The site on this DUF222 domain-containing protein from Schaalia posed a problem of covering small side chains. Much of its largely helical surface consisted of alanine, glycine, valine and proline, with charged residues nearby, so a binder had to bury shallow nonpolar patches while accommodating their polar surroundings.

Target sequence: MTPQEAAVVLGKCAAYDNRRPDPATTAAWAEALDPNLTLADALAIVRDHYAESRDWIMPADINHRSRDIRRQRIKNALDNQTLTPDGLGDEPHLEIAWKKALMQGLGDGLDLDAASSAAWRAIGRTPPPELETHHHDIRPQLRKA

Starting binder, a 65-residue minibinder with three helices: SLKELFEFFNLEEFEKLFRIAENSFKEEAKENADGDDGEKYEEALETLEEFREDFREAIKKLKEQ

The two are predicted to dock like this:
Amino acid sequence: MTPQEAAVVLGKCAAYDNRRPDPATTAAWAEALDPNLTLADALAIVRDHYAESRDWIMPADINHRSRDIRRQRIKNALDNQTLTPDGLGDEPHLEIAWKKALMQGLGDGLDLDAASSAAWRAIGRTPPPELETHHHDIRPQLRKA
Amino acid sequence: SLKELFEFFNLEEFEKLFRIAENSFKEEAKENADGDDGEKYEEALETLEEFREDFREAIKKLKEQ
């Protein structure tokens, strides 16, 4: 999270709990907050925390909640499916990288199609073409494995 | 150092991001003030704006010395 984003998160905290953050605290929070945490998720976590608690929210609380949210997004998007990228069977390191990038996108809140497209871009590849004929023959998604 | 971490702090980007958070908070206030809790959210909005001003001043002082 950037110092600008961390300052904004701390501003929302101050609106609930009257803390008075300074640049030193902001730098500490920018470093302590999970690299995968988005500003939108952080702001929602702060809101939800103070809807049910009078405790001062700390980076550990935000990070724990963020990991739970991201895990639930991945679970919901996969719906007990295991996706395997077509055309990477002979390149297991790329398959691993593709799956890692897929999980990153799903955790960020992308739907399955968008997360799959991002995973292909992350490994520098395009998905294999399908045998379907269309005017726009751009199909970045996988057919059923 | 703290000055080095904030030397390139973009105040314009901070203001844009802060406005997004402030607008989101105003929407939360509307949703929760249906039962006349508007005074609590007005005080919170004032605190949010006070933080913005104080933080801008702190960054300006940090950049100058």
């Amino acid at each position: 999270m950037t110092p600008q984003e961390a300052a904004v998160v701390l501003g929302k905290c101050a609106a609930y709990d009257n803390r008075r953050p300074d640049p030193a605290t902001t730098a500490a929070w920018a470093e302590a907050l999970d690299p995968n945490l988005t500003l939108a998720d952080a702001l929602a976590i702060v809101r939800d925390h103070y809807a049910e608690s009078r405790d001062w929210i700390m980076p550990a609380d935000i990070n724990h909640r963020s990991r739970d949210i991201r895990r639930q997004r991945i679970k919901n998007a996969l719906d007990n499916q295991t996706l395997t990228p077509d055309g990477l069977g002979d390149e297991p390191h790329l398959e691993i990288a593709w799956k890692k990038a897929l999980m990153q996108g799903l955790g960020d809140g992308l739907d399955l199609d968008a997360a799959s497209s991002a995973a292909w871009r992350a490994i520098g590849r395009t998905p294999p073409p399908e045998l379907e004929t269309h005017h726009h023959d751009i199909r970045p998604q996988l057919r059923k494995a | 150092s703290l000055k080095e971490l904030f030397e390139f702090f973009n105040l314009e980007e901070f203001e844009k991001l802060f406005r997004i958070a402030e607008n989101s908070f105003k929407e939360e206030a509307k949703e929760n003030a249906d039962g006349d809790d508007g005074e609590k959210y007005e005080e919170a909005l004032e605190t949010l704006e006070e933080f913005r001003e104080d933080f801008r001043e702190a960054i300006k002082k940090l950049k100058e010395q």

All structures and binding effects described here were computed, and none was measured. Each round altered the reference, meaning the best design so far, and was compared with it.

## Round 1: A21K

A21K was predicted to destabilize the complex severely. Ala21, in the binder's second helix, had rested against target Leu43, whereas the lysine variant could not be placed reliably on the target. A long, charged side chain probably did not fit this close nonpolar contact.

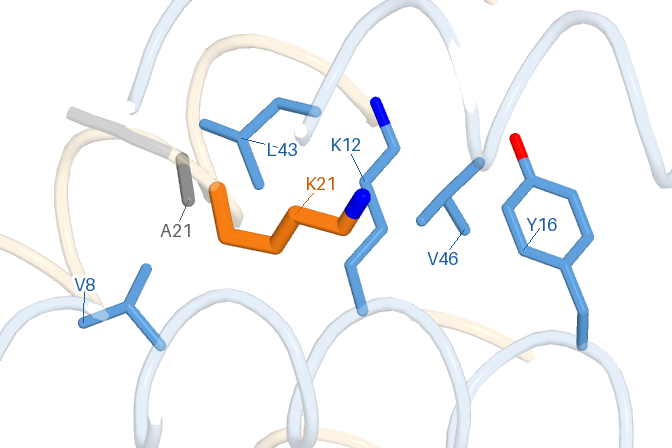
A21K overlaid on the earlier pose near target Val8, Lys12, Tyr16, Leu43 and Val46, with the old side chain gray, the new one orange and target residues blue. Each close-up shows one of several predicted models, with close polar atoms joined by dashes; the text follows the consensus of the predictions, so the two can differ.

## Round 2: F18S+F55T

With F18S+F55T, predicted binding was greatly reduced. Binder Phe18 in helix 2 had covered target Val8, and Phe55 in helix 3 had spanned target Ala7, Pro23 and Thr26. Serine only grazed Val8, and threonine only grazed Ala7. Lost nonpolar burial was the likely cause, although the two mutations' shares could not be separated.

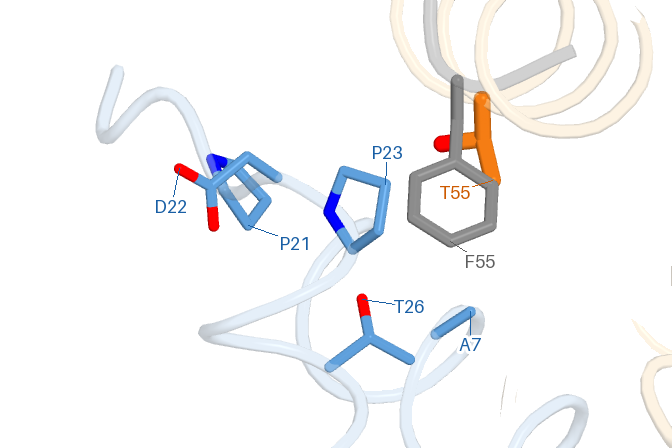
F55T with target Ala7, Pro21, Pro23 and Thr26.

## Round 3: E7A

The E7A variant was predicted to bind more tightly and became the reference. Neither glutamate nor alanine at this binder loop position made lasting contact with the target. Elsewhere, binder Phe18 gained target Gly11, while binder Phe51 exchanged target Ala7 for Leu10 and Ala14. The benefit appeared indirect, perhaps reflecting a reseating of the helices.

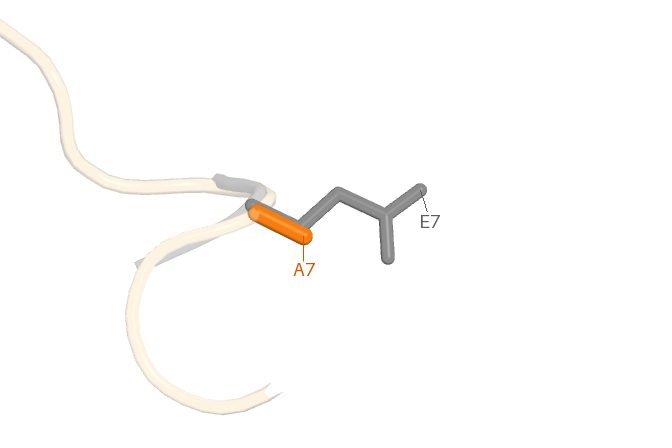
E7A, with no target residue close enough to be drawn.

## Round 4: F51Q

F51Q was predicted to be very harmful. Phe51, in binder helix 3, had lain across target Leu10, Gly11, Ala14, Arg20 and Pro21. Glutamine kept Ala14 and Pro21 and hydrogen-bonded to the Pro21 backbone. That bond apparently could not replace a broad ring lying over the space left by glycine's missing side chain.

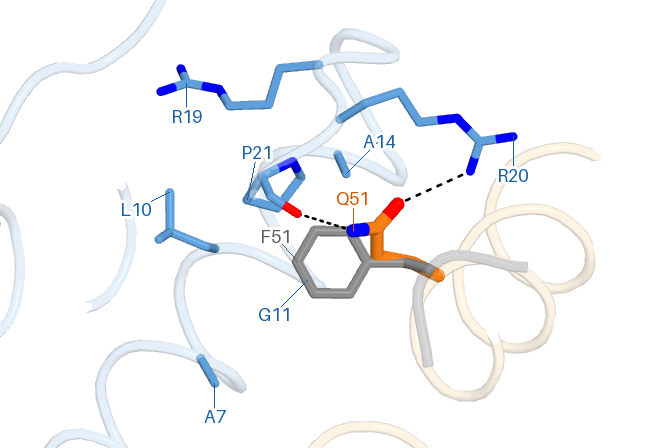
F51Q with target Leu10, Gly11, Ala14, Arg20 and Pro21.

## Round 5: L17Y

Predicted binding fell with L17Y. In binder helix 2, tyrosine retained leucine's contacts with target Gln4, Glu5 and Leu39 and added Val8. However, the contacts gained by binder Phe18 and Phe51 in round 3 disappeared, suggesting that the larger ring disturbed packing elsewhere.

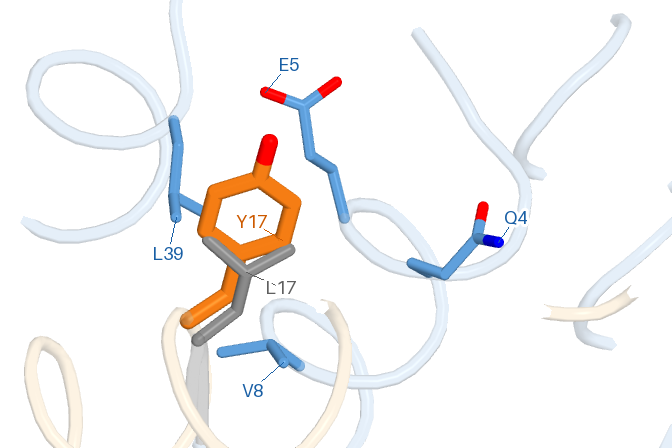
L17Y with target Gln4, Glu5, Val8 and Leu39.

## Round 6: E13N+E50L

E13N+E50L was predicted to destabilize the complex. Binder Glu13 in helix 2 had leaned on target Gln4, which the shorter asparagine scarcely reached. Position 50 in helix 3 had no consistent target contact in either form. Binder Phe14 also lost Gln4, so poorer coverage there may have contributed, but neither mutation was tested alone.

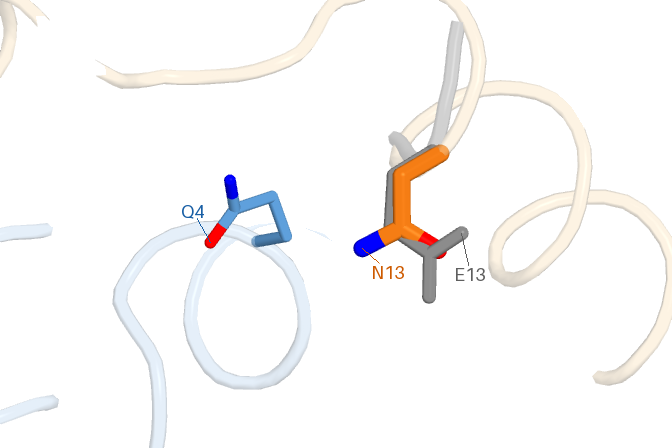
E13N with target Gln4.

## Round 7: D54I

D54I left predicted binding essentially unchanged and was not retained. Asp54, in binder helix 3, had formed a salt bridge with target Arg20 and touched Pro21. Isoleucine kept only the proline contact, suggesting that the salt bridge was worth little or that nonpolar packing offset its loss.

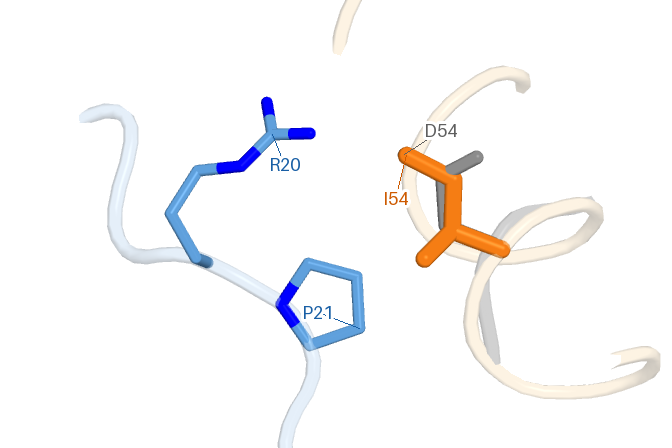
D54I with target Arg20 and Pro21.

## Round 8: A44I

The A44I variant was predicted to bind much more weakly. Isoleucine in binder helix 3 pressed on target Ala15, which alanine had only brushed. Meanwhile, binder Leu2, Phe18 and Phe51 lost target Pro23, Gly11 and Leu10, respectively, although other contacts formed. The added bulk may have wedged the binder out of position.

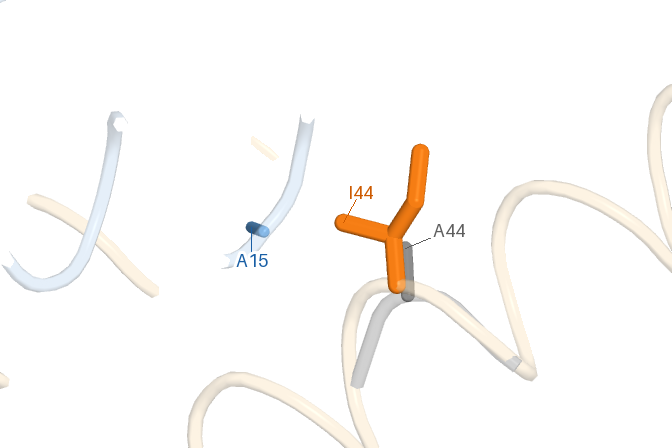
A44I with target Ala15.

## Round 9: F9M+L62N

F9M+L62N was predicted to be severely harmful. Binder loop residue Phe9 had covered target Pro3 and Gln4, while Leu62 in helix 3 had lightly touched target Pro23. The variant yielded no dependable binding arrangement. Loss of the ring against proline was a plausible but unisolated cause.

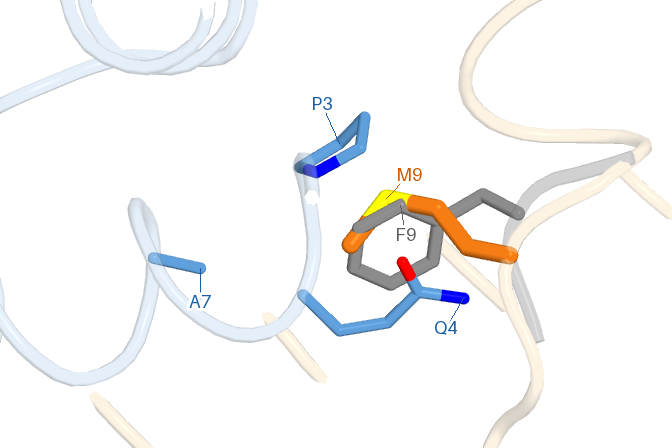
F9M with target Pro3, Gln4 and Ala7.

## Round 10: F14I

Predicted binding dropped sharply with F14I. Phe14, in binder helix 2, had bridged target Gln4, Ala7 and Val8, and with isoleucine the binder's placement became uncertain. Hydrophobicity alone seemed insufficient, probably because a shorter, branched side chain could not cover the same surface.

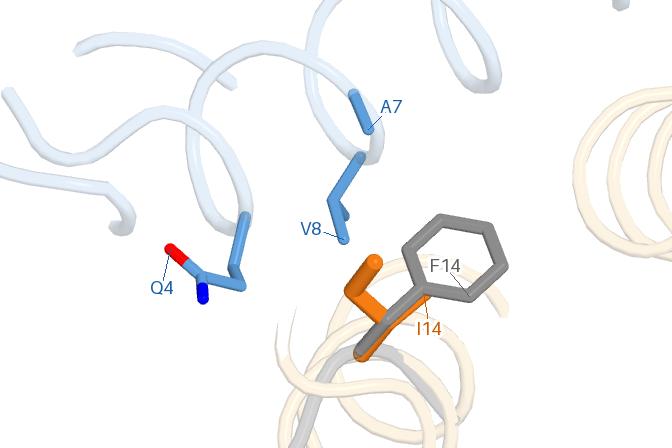
F14I with target Gln4, Ala7 and Val8.

## Round 11: F9W+S24R

F9W+S24R was predicted to destabilize the complex strongly. Tryptophan preserved the binder loop's contacts with target Pro3 and Gln4. In helix 2, serine's hydrogen bond to target Lys12 gave way to one from arginine to the target Ala40 backbone, and binder Phe18 lost target Gly11. These modest changes did not explain so large a penalty or identify the mutation responsible.

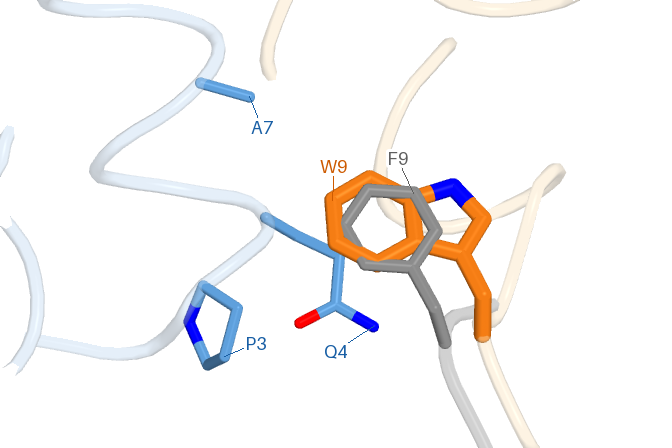
F9W with target Pro3, Gln4 and Ala7.

## Round 12: S24Q+L62I

Predicted binding was improved by S24Q+L62I, and both mutations joined E7A in the reference. At binder position 24, glutamine gave up serine's hydrogen bond to target Lys12 and only skimmed Leu43. At position 62, isoleucine settled against target Pro23, which leucine had hardly reached. Better proline burial could account for the gain, but neither mutation could be credited individually.

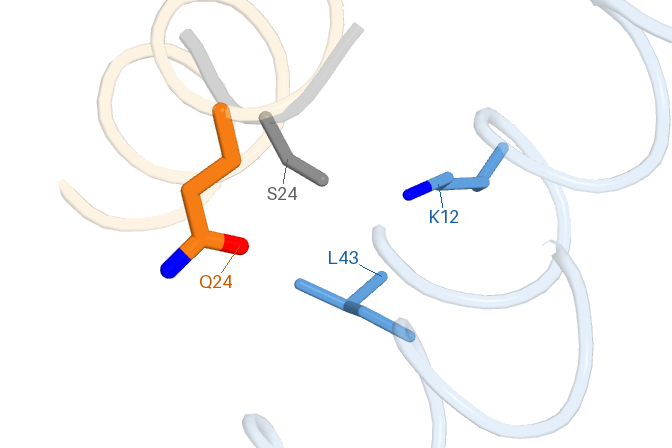
S24Q with target Lys12 and Leu43.

## Round 13: F51Q

On the updated reference, F51Q was again predicted to be very harmful. Glutamine kept only target Ala14 from the ring's footprint, and binder Phe55 lost target Pro21. New contacts from binder Gln24 to target Leu43 and from binder Thr47 to target Ala15 evidently did not compensate.

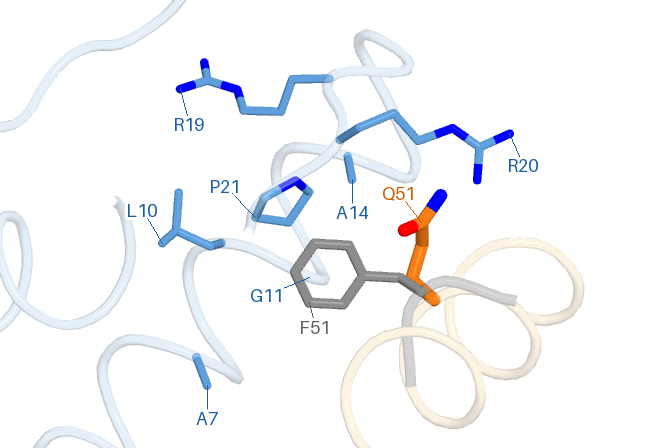
F51Q with target Leu10, Gly11, Ala14, Arg20 and Pro21.

## Round 14: R19D+F51Q

The R19D+F51Q variant was predicted to bind more weakly. Binder Gln51 touched target Ala14 and Pro21 and bonded to the Pro21 backbone, but again lost Leu10, Gly11 and Arg20. Binder position 19, in helix 2, made no persistent target contact as arginine or aspartate. The penalty was smaller than for F51Q alone, so R19D may have softened it indirectly.

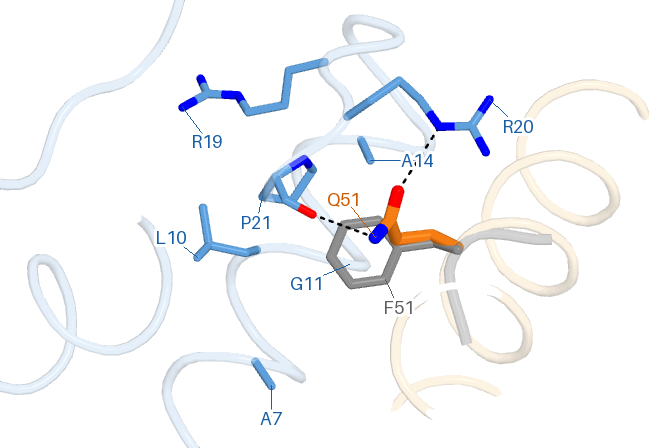
F51Q, made together with R19D, near target Leu10, Gly11, Ala14, Arg20 and Pro21.

## Round 15: F18M+A44K

F18M+A44K reduced predicted binding. Methionine at binder position 18 held target Val8 but lost Gly11, while lysine at position 44 kept target Ala15 and reached Tyr16. Either reduced coverage of the glycine or crowding at position 44, as suspected with isoleucine, could have been responsible.

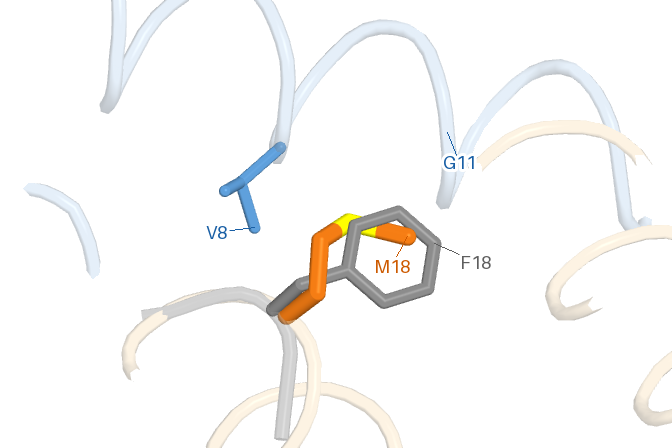
F18M with target Val8 and Gly11.

## Round 16: F51Y

F51Y was predicted to be harmless but offered no clear gain, so the reference stood. Tyrosine lost target Leu10, Ala14 and Arg20, yet still covered Gly11 and Pro21, and it both touched Ala7 and hydrogen-bonded to its backbone. Binder Glu50 also gained a salt bridge to target Arg20. The contrast with glutamine suggested that the aromatic ring was the important feature.

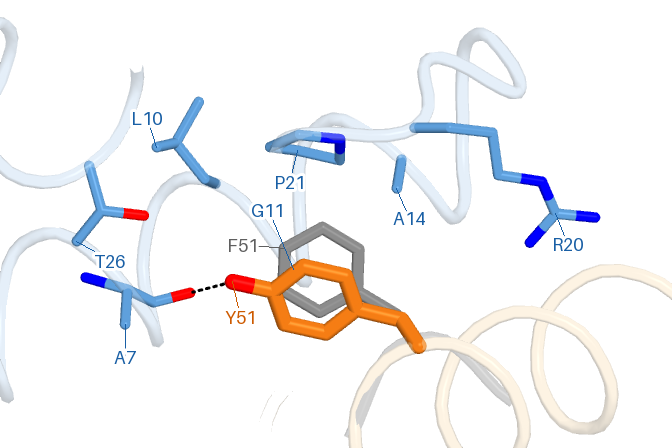
F51Y with target Ala7, Leu10, Gly11, Ala14, Arg20 and Pro21.

## Round 17: F9H

With F9H, the complex was predicted to be far less stable. Replacing the binder ring over target Pro3 and Gln4 left no reliable model of the bound state. Histidine is aromatic but smaller and more polar, which probably suited the proline poorly. Together with the methionine and tryptophan variants, this suggested a need for phenylalanine's particular size and character.

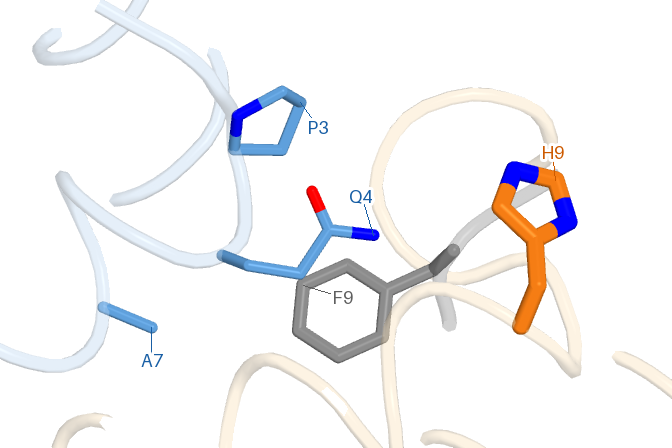
F9H overlaid on the earlier pose near target Pro3, Gln4 and Ala7.

## Round 18: D54Y

D54Y was predicted to weaken binding. Tyrosine made only glancing contact with target Pro21, against which binder Asp54 had rested, and binder Glu28 lost its salt bridge to target Arg47. Because isoleucine had been tolerated here, the ring's size or shape was a likelier cause than the lost charge.

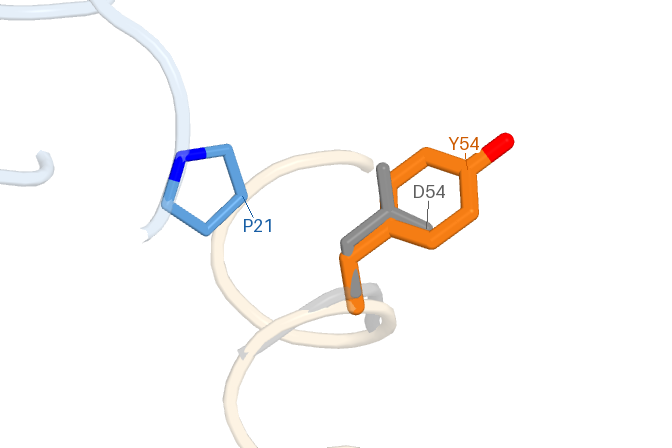
D54Y with target Pro21.

## Round 19: I62W

Predicted binding was greatly reduced by I62W. Binder Ile62 had sat against target Pro23, whereas tryptophan found no stable target contact. Binder Phe18 also lost target Gly11, and binder Phe51 lost target Arg20. The large ring probably could not occupy isoleucine's place beside the proline.

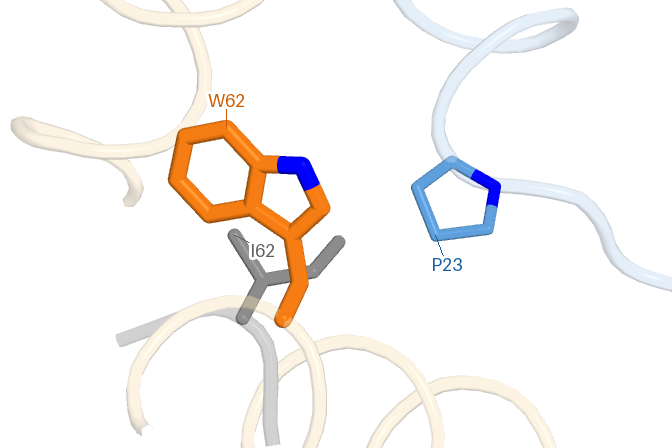
I62W with target Pro23.

## Final design and site preferences

The best design was the round 12 reference, E7A+S24Q+L62I. It had a confidently modelled interface and was predicted to bind more tightly than the starting binder.

Final sequence: SLKELFAFFNLEEFEKLFRIAENQFKEEAKENADGDDGEKYEEALETLEEFREDFREAIKKIKEQ

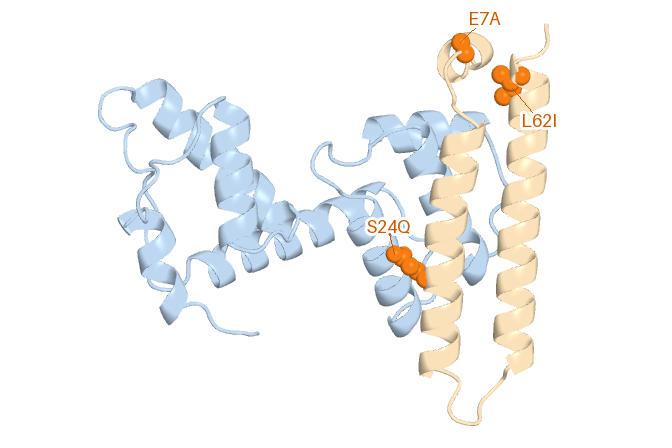
The final complex, with the target pale blue, the binder pale orange and side chains differing from the start shown as orange spheres.

The predictions favored aromatic rings over the target's small residues. The clearest cases were binder Phe9 on target Pro3 and Gln4, binder Phe14 on target Gln4, Ala7 and Val8, and phenylalanine or tyrosine at binder position 51 over target Gly11 and Pro21. Paired mutations gave weaker support for binder Phe18 on target Val8 and Gly11, and binder Phe55 on target Ala7, Pro21, Pro23 and Thr26. Binder Phe6, Phe25, Leu48 and Glu28, the last forming salt bridges with target Lys12 and Arg47, also lined the interface but were never varied.

Around these rings, the predictions favored compact side chains on the binder: alanine at 21 and 44, facing target Leu43 and Ala15, leucine at 17, aspartate or isoleucine at 54, and isoleucine at 62 alongside Gln24. Alanine was preferred to glutamate at position 7 despite lying outside the interface. The changes to avoid were enlarging the close-fitting positions and replacing the main rings with smaller or much more polar groups, even when this offered an extra contact or hydrogen bond.